Nanobody variants against a bacterial Imm33-like domain-containing protein

Target, an Imm33-like domain-containing protein: MNDWDSHVEKQKEICNDYDSLWKPINKDFKVGVSTDLNSDPLNGLRHNSEDGTTGWFIWSGEYEEREDFFKPLCAEHLLRIKPEVIKYLGLDIGFRFLIGKDNYQDVWFDKNVSEI

Starting nanobody, numbered sequentially along the chain: QLQLVESGGGLVQPGGSLRLSCEASGFSVSDNVMYWYRQAPGKQRELVAFITPGGRTNYADSVKGRFTISRDNAKNTVYLQMNSLRPEDTAIYYCVTIEFVGGKLSNYWGKGTPVTVSS

Predicted starting complex, target first:
């Protein structure tokens, strides 16, 4: 048993709760992350992936429209940086999540994210 | 084309109430996260409240219990009911959404509606 696998097990519960197929990611593949993940709220969305990427984009606080807003990060590094997001990363392409204060969470499907 | 138009701001005395409206076009308010942000002069923008497609709401600690975000899907409009207003609530209030369009994530901000809480 390792730390990554314990978070992956929680993915099945999240996927069941929000009616998503469970589509786990390769922990060695890249997620796109904002400069830090310490602001409120925390957003994620899963787009179609390319080789070596998961399709996930994760950001905290305000989104800024600039070319370098997202930086690549091997997904496994989330264990150190923001482990509480890993349980959402099994959601299928097109899914989004939002985490806020006071244990707020929501998950929904966005067809615009699933297209292309 | 996505557009957000805020209204309902104005001058109000401490302890008073205002209801802000944000009318959306080009998308359905029930299909995306709708946010209220505010920015006081010389201060950083701050998140005030949001409502997700599922209708679940969240609030900044500074407004919790006093402000209520809601939406009317038939009017494609999001509201911010602001009660027990204080001078520190003085700011320009912005309706905001983030939409994934053409493979790219884009911000959509209204022009803002000013709120002044002053005796």

All structures and binding outcomes here come from computed predictions, not measurements.

Trial 1. Is binding to the target diminished in the P53F variant? Prediction: Yes, greatly diminished. P53, in the binder's CDR2 loop, rests against target W108. Phenylalanine reaches the same residue, but binder R56 stops packing against target D106. Proline is compact and restricts the backbone, so the loop may depend on it for its shape. The starting sequence remains the working design.

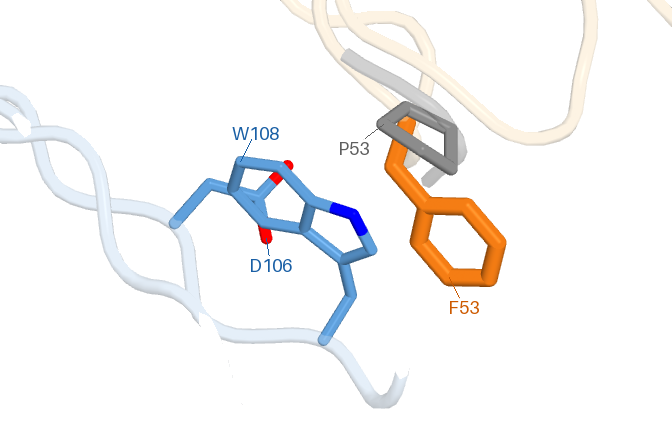
P53F beside target D106 and W108, with the old side chain in gray, the new one in orange and target residues in blue. Here and below, any dashes link polar atoms that lie close in one sampled model; only those that persist from model to model count as bonds in the text.

Trial 2. Could F100H cost the binder some of its grip on the target? Prediction: Yes, the grip loosens sharply. In CDR3, F100 lies against target L45, H47 and V113. Histidine keeps H47 and V113 but loses L45. Its smaller, more polar ring is probably a poor partner for that nonpolar leucine. The working design keeps F100.

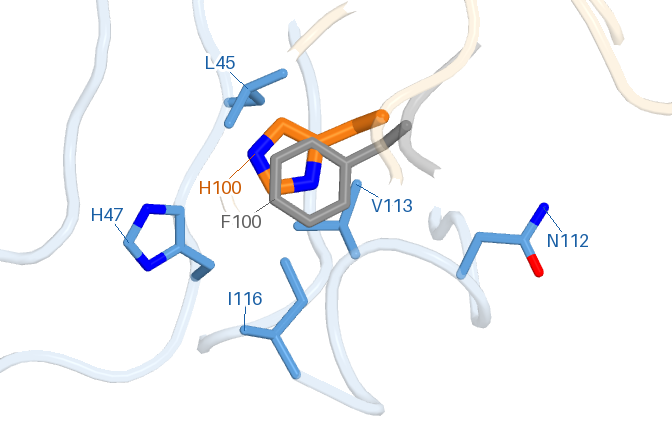
F100H with target L45, H47, N112, V113 and I116.

Trial 3. Could you say whether L105A is a favourable change for binding the target? Prediction: No, highly unfavourable. L105 of CDR3 nestles among target L45, W59, Y63 and F70. Alanine holds only Y63, through packing and a backbone hydrogen bond, and binder F100 also loses target H47. New framework contacts with target D40 and E62 apparently cannot make up for an underfilled hydrophobic pocket, and the change is dropped.

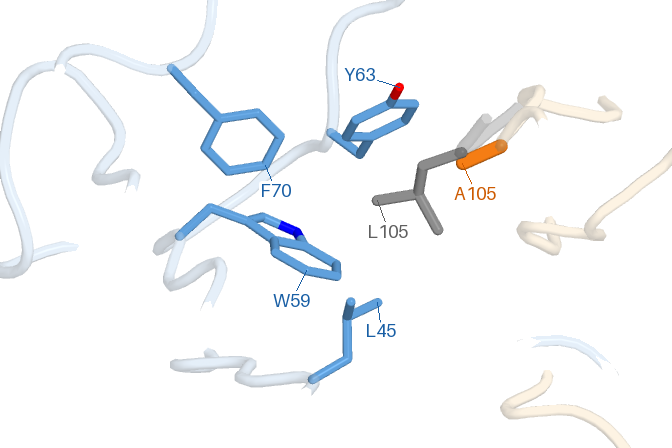
L105A among target L45, W59, Y63 and F70.

Trial 4. Does the T52K variant show diminished binding? Prediction: Yes, severely diminished. T52 in CDR2 packs against target Y104 and D106 and hydrogen-bonds to both. With lysine, the binder cannot be placed reliably on the target, so there are no new contacts to read. A positive charge might seem suited to D106, but the site probably needs threonine's short reach and hydroxyl group. T52 stays.

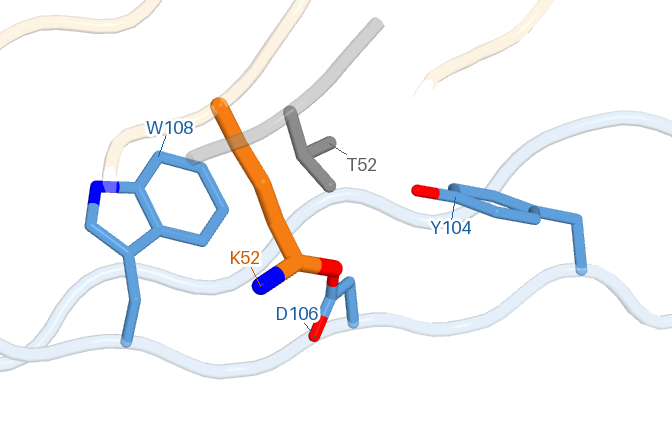
T52K with target Y104, D106 and W108.

Trial 5. Could I98K weaken the binder's hold on the target? Prediction: Yes, the hold is far weaker. I98 in CDR3 leans on target Y63, while the lysine variant yields no trustworthy model of the complex. One plausible cause is the cost of taking a charged group out of water and setting it against an aromatic surface. The working design retains I98.

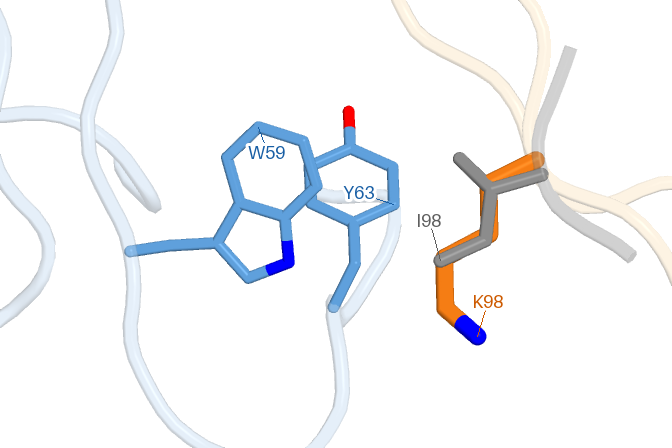
I98K beside target W59 and Y63.

Trial 6. Would you call G103P a favourable change for binding? Prediction: No, unfavourable. G103 in CDR3 only grazes target H47, and proline instead brushes target I116. Binder E99 gains packing against target N112, but binder L105 loses target F70. Glycine permits backbone angles that proline forbids, so the change may shift how the loop presents its other side chains. It is not kept.

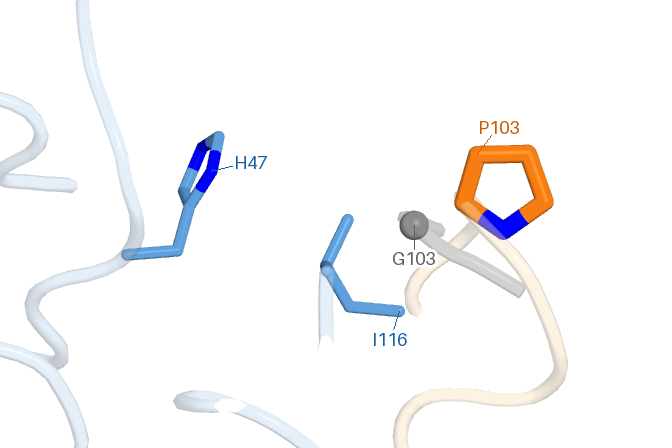
G103P with target H47 and I116.

Trial 7. Is binding diminished in the I98M variant? Prediction: No, it is about the same. Methionine preserves this CDR3 position's contact with target Y63 and extends to target W59, while binder L105 slips away from target F70. The gain and loss may cancel. Alongside the lysine result, this suggests that nonpolar character matters more here than exact shape. With no advantage from the change, I98 stays.

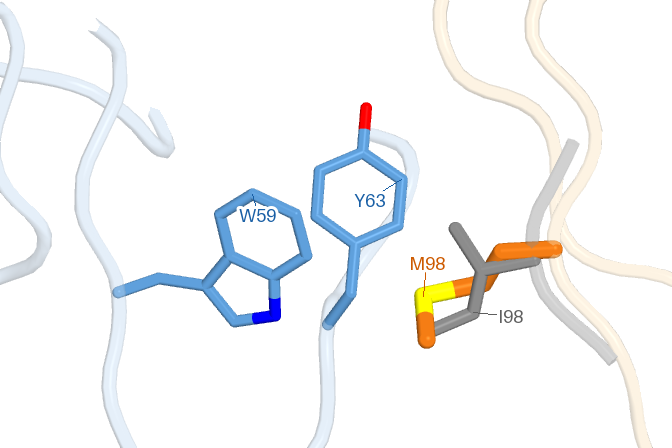
I98M beside target W59 and Y63.

Trial 8. Could E99L cost the binder some grip? Prediction: No, the grip stays much as before. E99 in CDR3 hydrogen-bonds to target N112 but also sits near the negative charge of target D110. Leucine makes no lasting contact with the target. Giving up a hydrogen bond while relieving a repulsion may be an even trade, and the working design is unchanged.

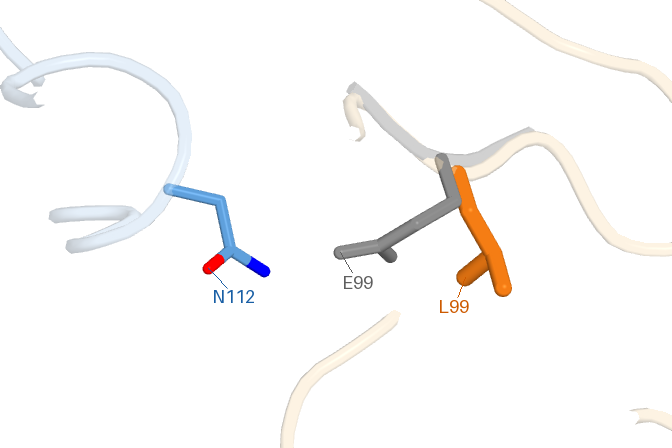
E99L with target N112.

Trial 9. Is V33W a favourable change for binding the target? Prediction: No, strongly unfavourable. V33 in CDR1 fits against target L98 and W108. With tryptophan there, no dependable bound arrangement emerges. Both side chains are hydrophobic, so size is the likely difficulty: a space suited to valine may have no room for an indole ring. The working design keeps V33.

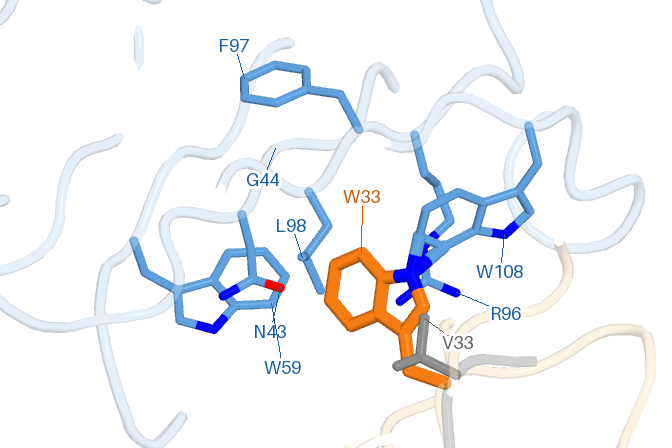
V33W with target residues including N43, W59, R96, L98 and W108.

Trial 10. Is binding to the target reduced in the L105K variant? Prediction: Yes, greatly reduced. Leucine at this CDR3 position contacts target L45, W59, Y63 and F70, whereas the lysine variant's placement is too uncertain to interpret. Lysine has the length that alanine lacks, but its charged tip is presumably unwelcome in such an oily pocket. L105 stays.

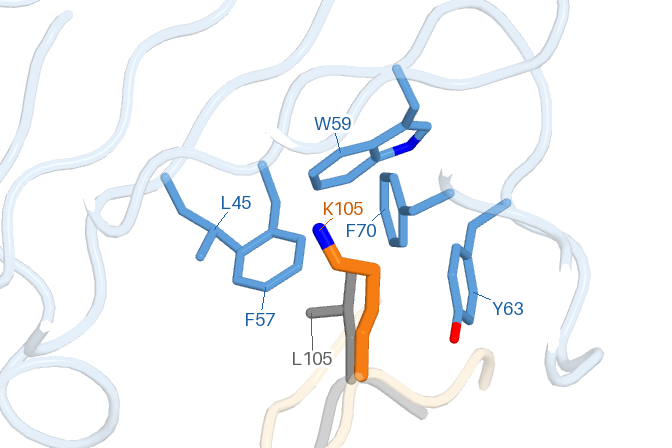
L105K among target L45, F57, W59, Y63 and F70.

Trial 11. Could E99R loosen the binder's grip on the target? Prediction: No, the grip tightens. This CDR3 position gives up its hydrogen bond to target N112, which arginine merely skims, and no longer holds a negative charge near target D110. Binder N107 also gains packing against target E65. Since leucine removes the same repulsion without benefit, the positive charge may itself help near this acidic surface, although no salt bridge from R99 appears. E99R enters the working design.

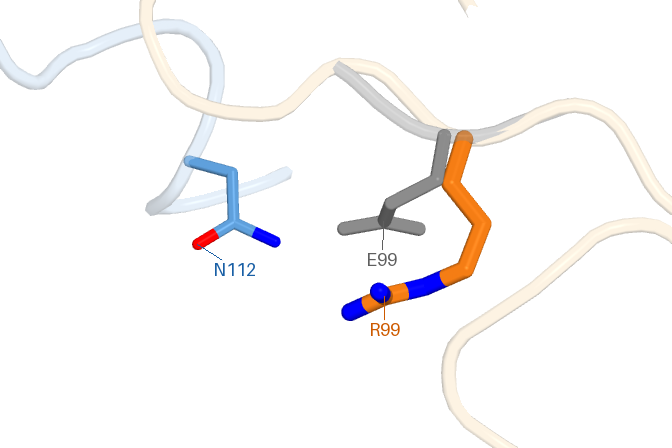
E99R with target N112.

Trial 12. Could you say whether V101L favours binding? Prediction: It is neutral, neither favourable nor harmful. V101 in CDR3 makes only glancing contact with target N112, and the longer leucine packs against it. A nonpolar group probably gains little from meeting a polar amide, so an added contact need not mean a better design. The working design still carries E99R alone.

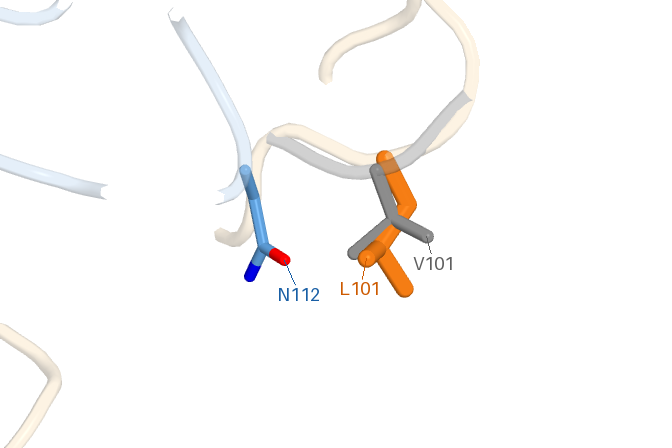
V101L beside target N112.

Trial 13. Is binding diminished in the P53N variant? Prediction: Yes, by a wide margin. Like proline, asparagine at this CDR2 position touches target W108, but binder V33 loses its packing against target L98. A large aromatic residue and a small polar one now both fare badly while still reaching W108, which points to proline's ring and backbone constraint as the useful features. P53 is retained.

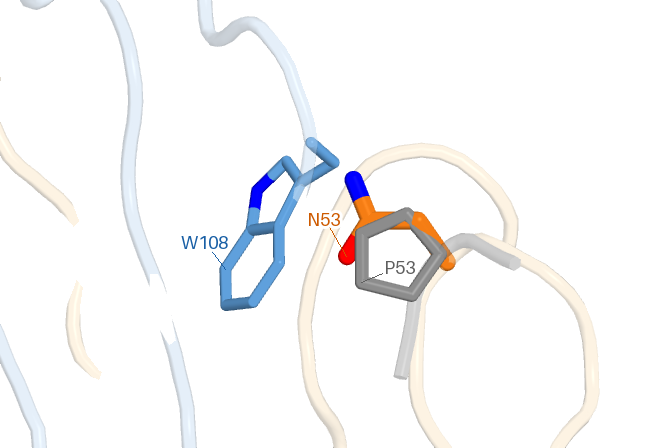
P53N beside target W108.

Trial 14. Might F100Y cost the binder some of its hold? Prediction: No, the hold is essentially unchanged. In the working design, F100 of CDR3 meets target L45, H47, N112 and V113. Tyrosine keeps all but N112. Unlike histidine, it preserves the L45 contact, suggesting that a six-membered aromatic ring is what this patch needs. The hydroxyl brings no evident benefit, so F100 stays.

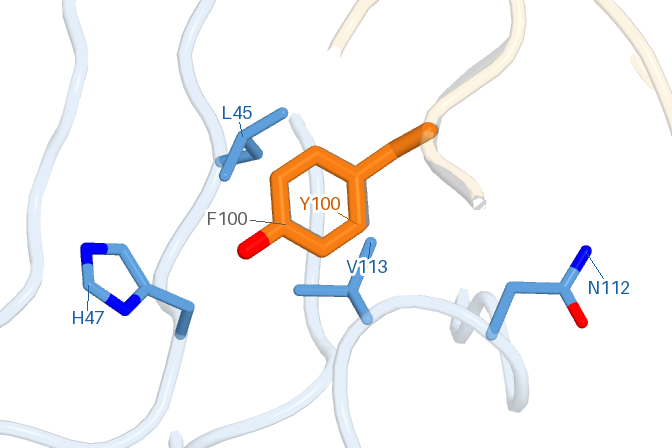
F100Y with target L45, H47, N112 and V113.

Trial 15. Would T57I be a favourable change for binding? Prediction: Neutral, with no clear gain or loss. T57 in CDR2 scarcely reaches target Y104, and the same is true of isoleucine. The position seems too peripheral for the swap from polar to nonpolar to matter. The change is not carried forward.

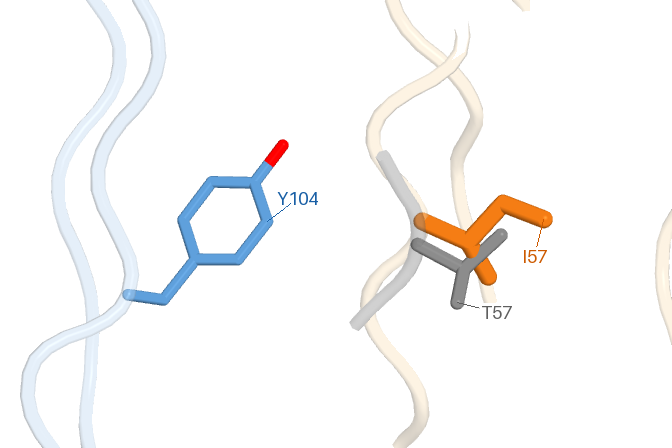
T57I with target Y104.

Trial 16. Does the L105V variant have diminished binding? Prediction: Yes, diminished. Valine keeps this CDR3 position's packing against target W59, Y63 and F70 and its backbone hydrogen bond to Y63, but falls short of target L45. Binder F100 also loses target N112, and binder N107 stops packing against target E65. The setback is milder than those with alanine or lysine, consistent with suitable chemistry but too little reach. L105 remains.

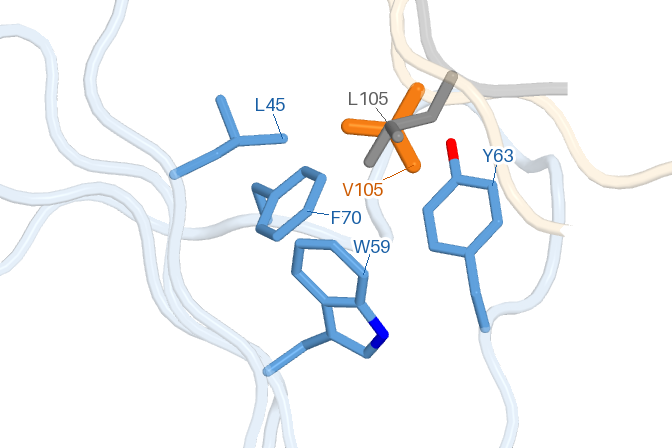
L105V among target L45, W59, Y63 and F70.

Trial 17. Could G54T cost the binder some of its grip? Prediction: No, the grip grows firmer. G54 in CDR2 hardly meets target D106, whereas threonine packs against it and forms a hydrogen bond. A hydroxyl is a good donor for a carboxylate, and this pairing probably outweighs the loss of the backbone hydrogen bond between binder L105 and target Y63. G54T joins E99R in the working design.

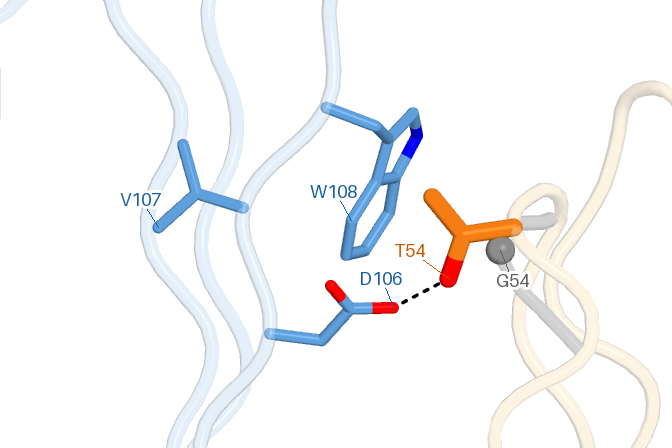
G54T with target D106, V107 and W108.

Trial 18. Could you say whether N107H is a favourable change for binding? Prediction: No, unfavourable. N107 in CDR3 hydrogen-bonds to the backbone of target Y63 and rests against target E65. Histidine keeps that bond but shifts its packing from E65 to Y63, and binder L105 regains its backbone hydrogen bond to Y63. These contacts do not clearly explain the decline. The working design keeps N107.

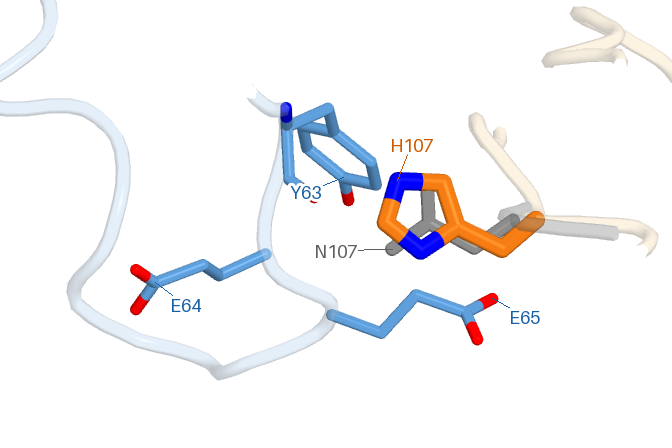
N107H beside target Y63, E64 and E65.

The best design of the series carries G54T and E99R, and its predicted binding is far better than that of the starting nanobody.

Final sequence: QLQLVESGGGLVQPGGSLRLSCEASGFSVSDNVMYWYRQAPGKQRELVAFITPTGRTNYADSVKGRFTISRDNAKNTVYLQMNSLRPEDTAIYYCVTIRFVGGKLSNYWGKGTPVTVSS

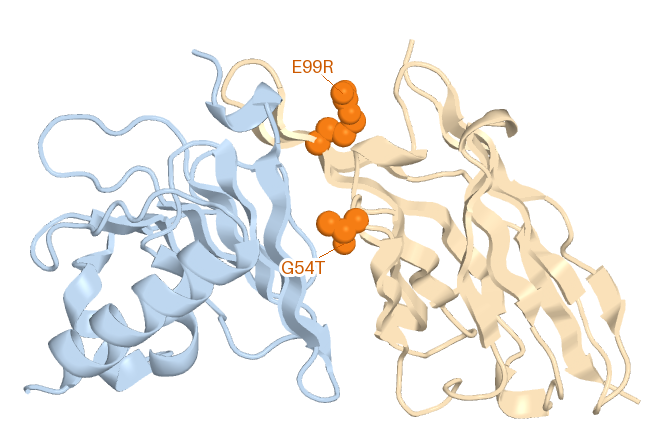
The whole final complex, with the target in pale blue, the binder in pale orange and binder T54 and R99 as orange spheres.

What does this target want from a binder? In CDR3, the predictions favour nonpolar side chains of well-matched size. Leucine at 105 spans target L45, W59, Y63 and F70, phenylalanine or tyrosine at 100 covers target L45, H47 and V113, and isoleucine or methionine at 98 lies against target Y63. At binder position 99, arginine is preferred to glutamate or leucine, possibly because the nearby target surface is acidic.

In CDR1 and CDR2, the predictions favour compact residues: V33 against target L98 and W108, P53 against target W108, and threonines at 52 and 54 hydrogen-bonding to target D106. Around these, binder F50, R56 and N58 pack against target Y104, and framework R45 and K64 form salt bridges with target E62 and D102 respectively, although no trial tests their importance.

The changes to avoid, by these predictions, are lysine at binder positions 52, 98 or 105, a shorter side chain at 105, tryptophan at 33, histidine at 100 or 107, proline at 103 and loss of the proline at 53. Added nonpolar bulk at the peripheral positions 57 and 101 is tolerated but brings no predicted gain in binding.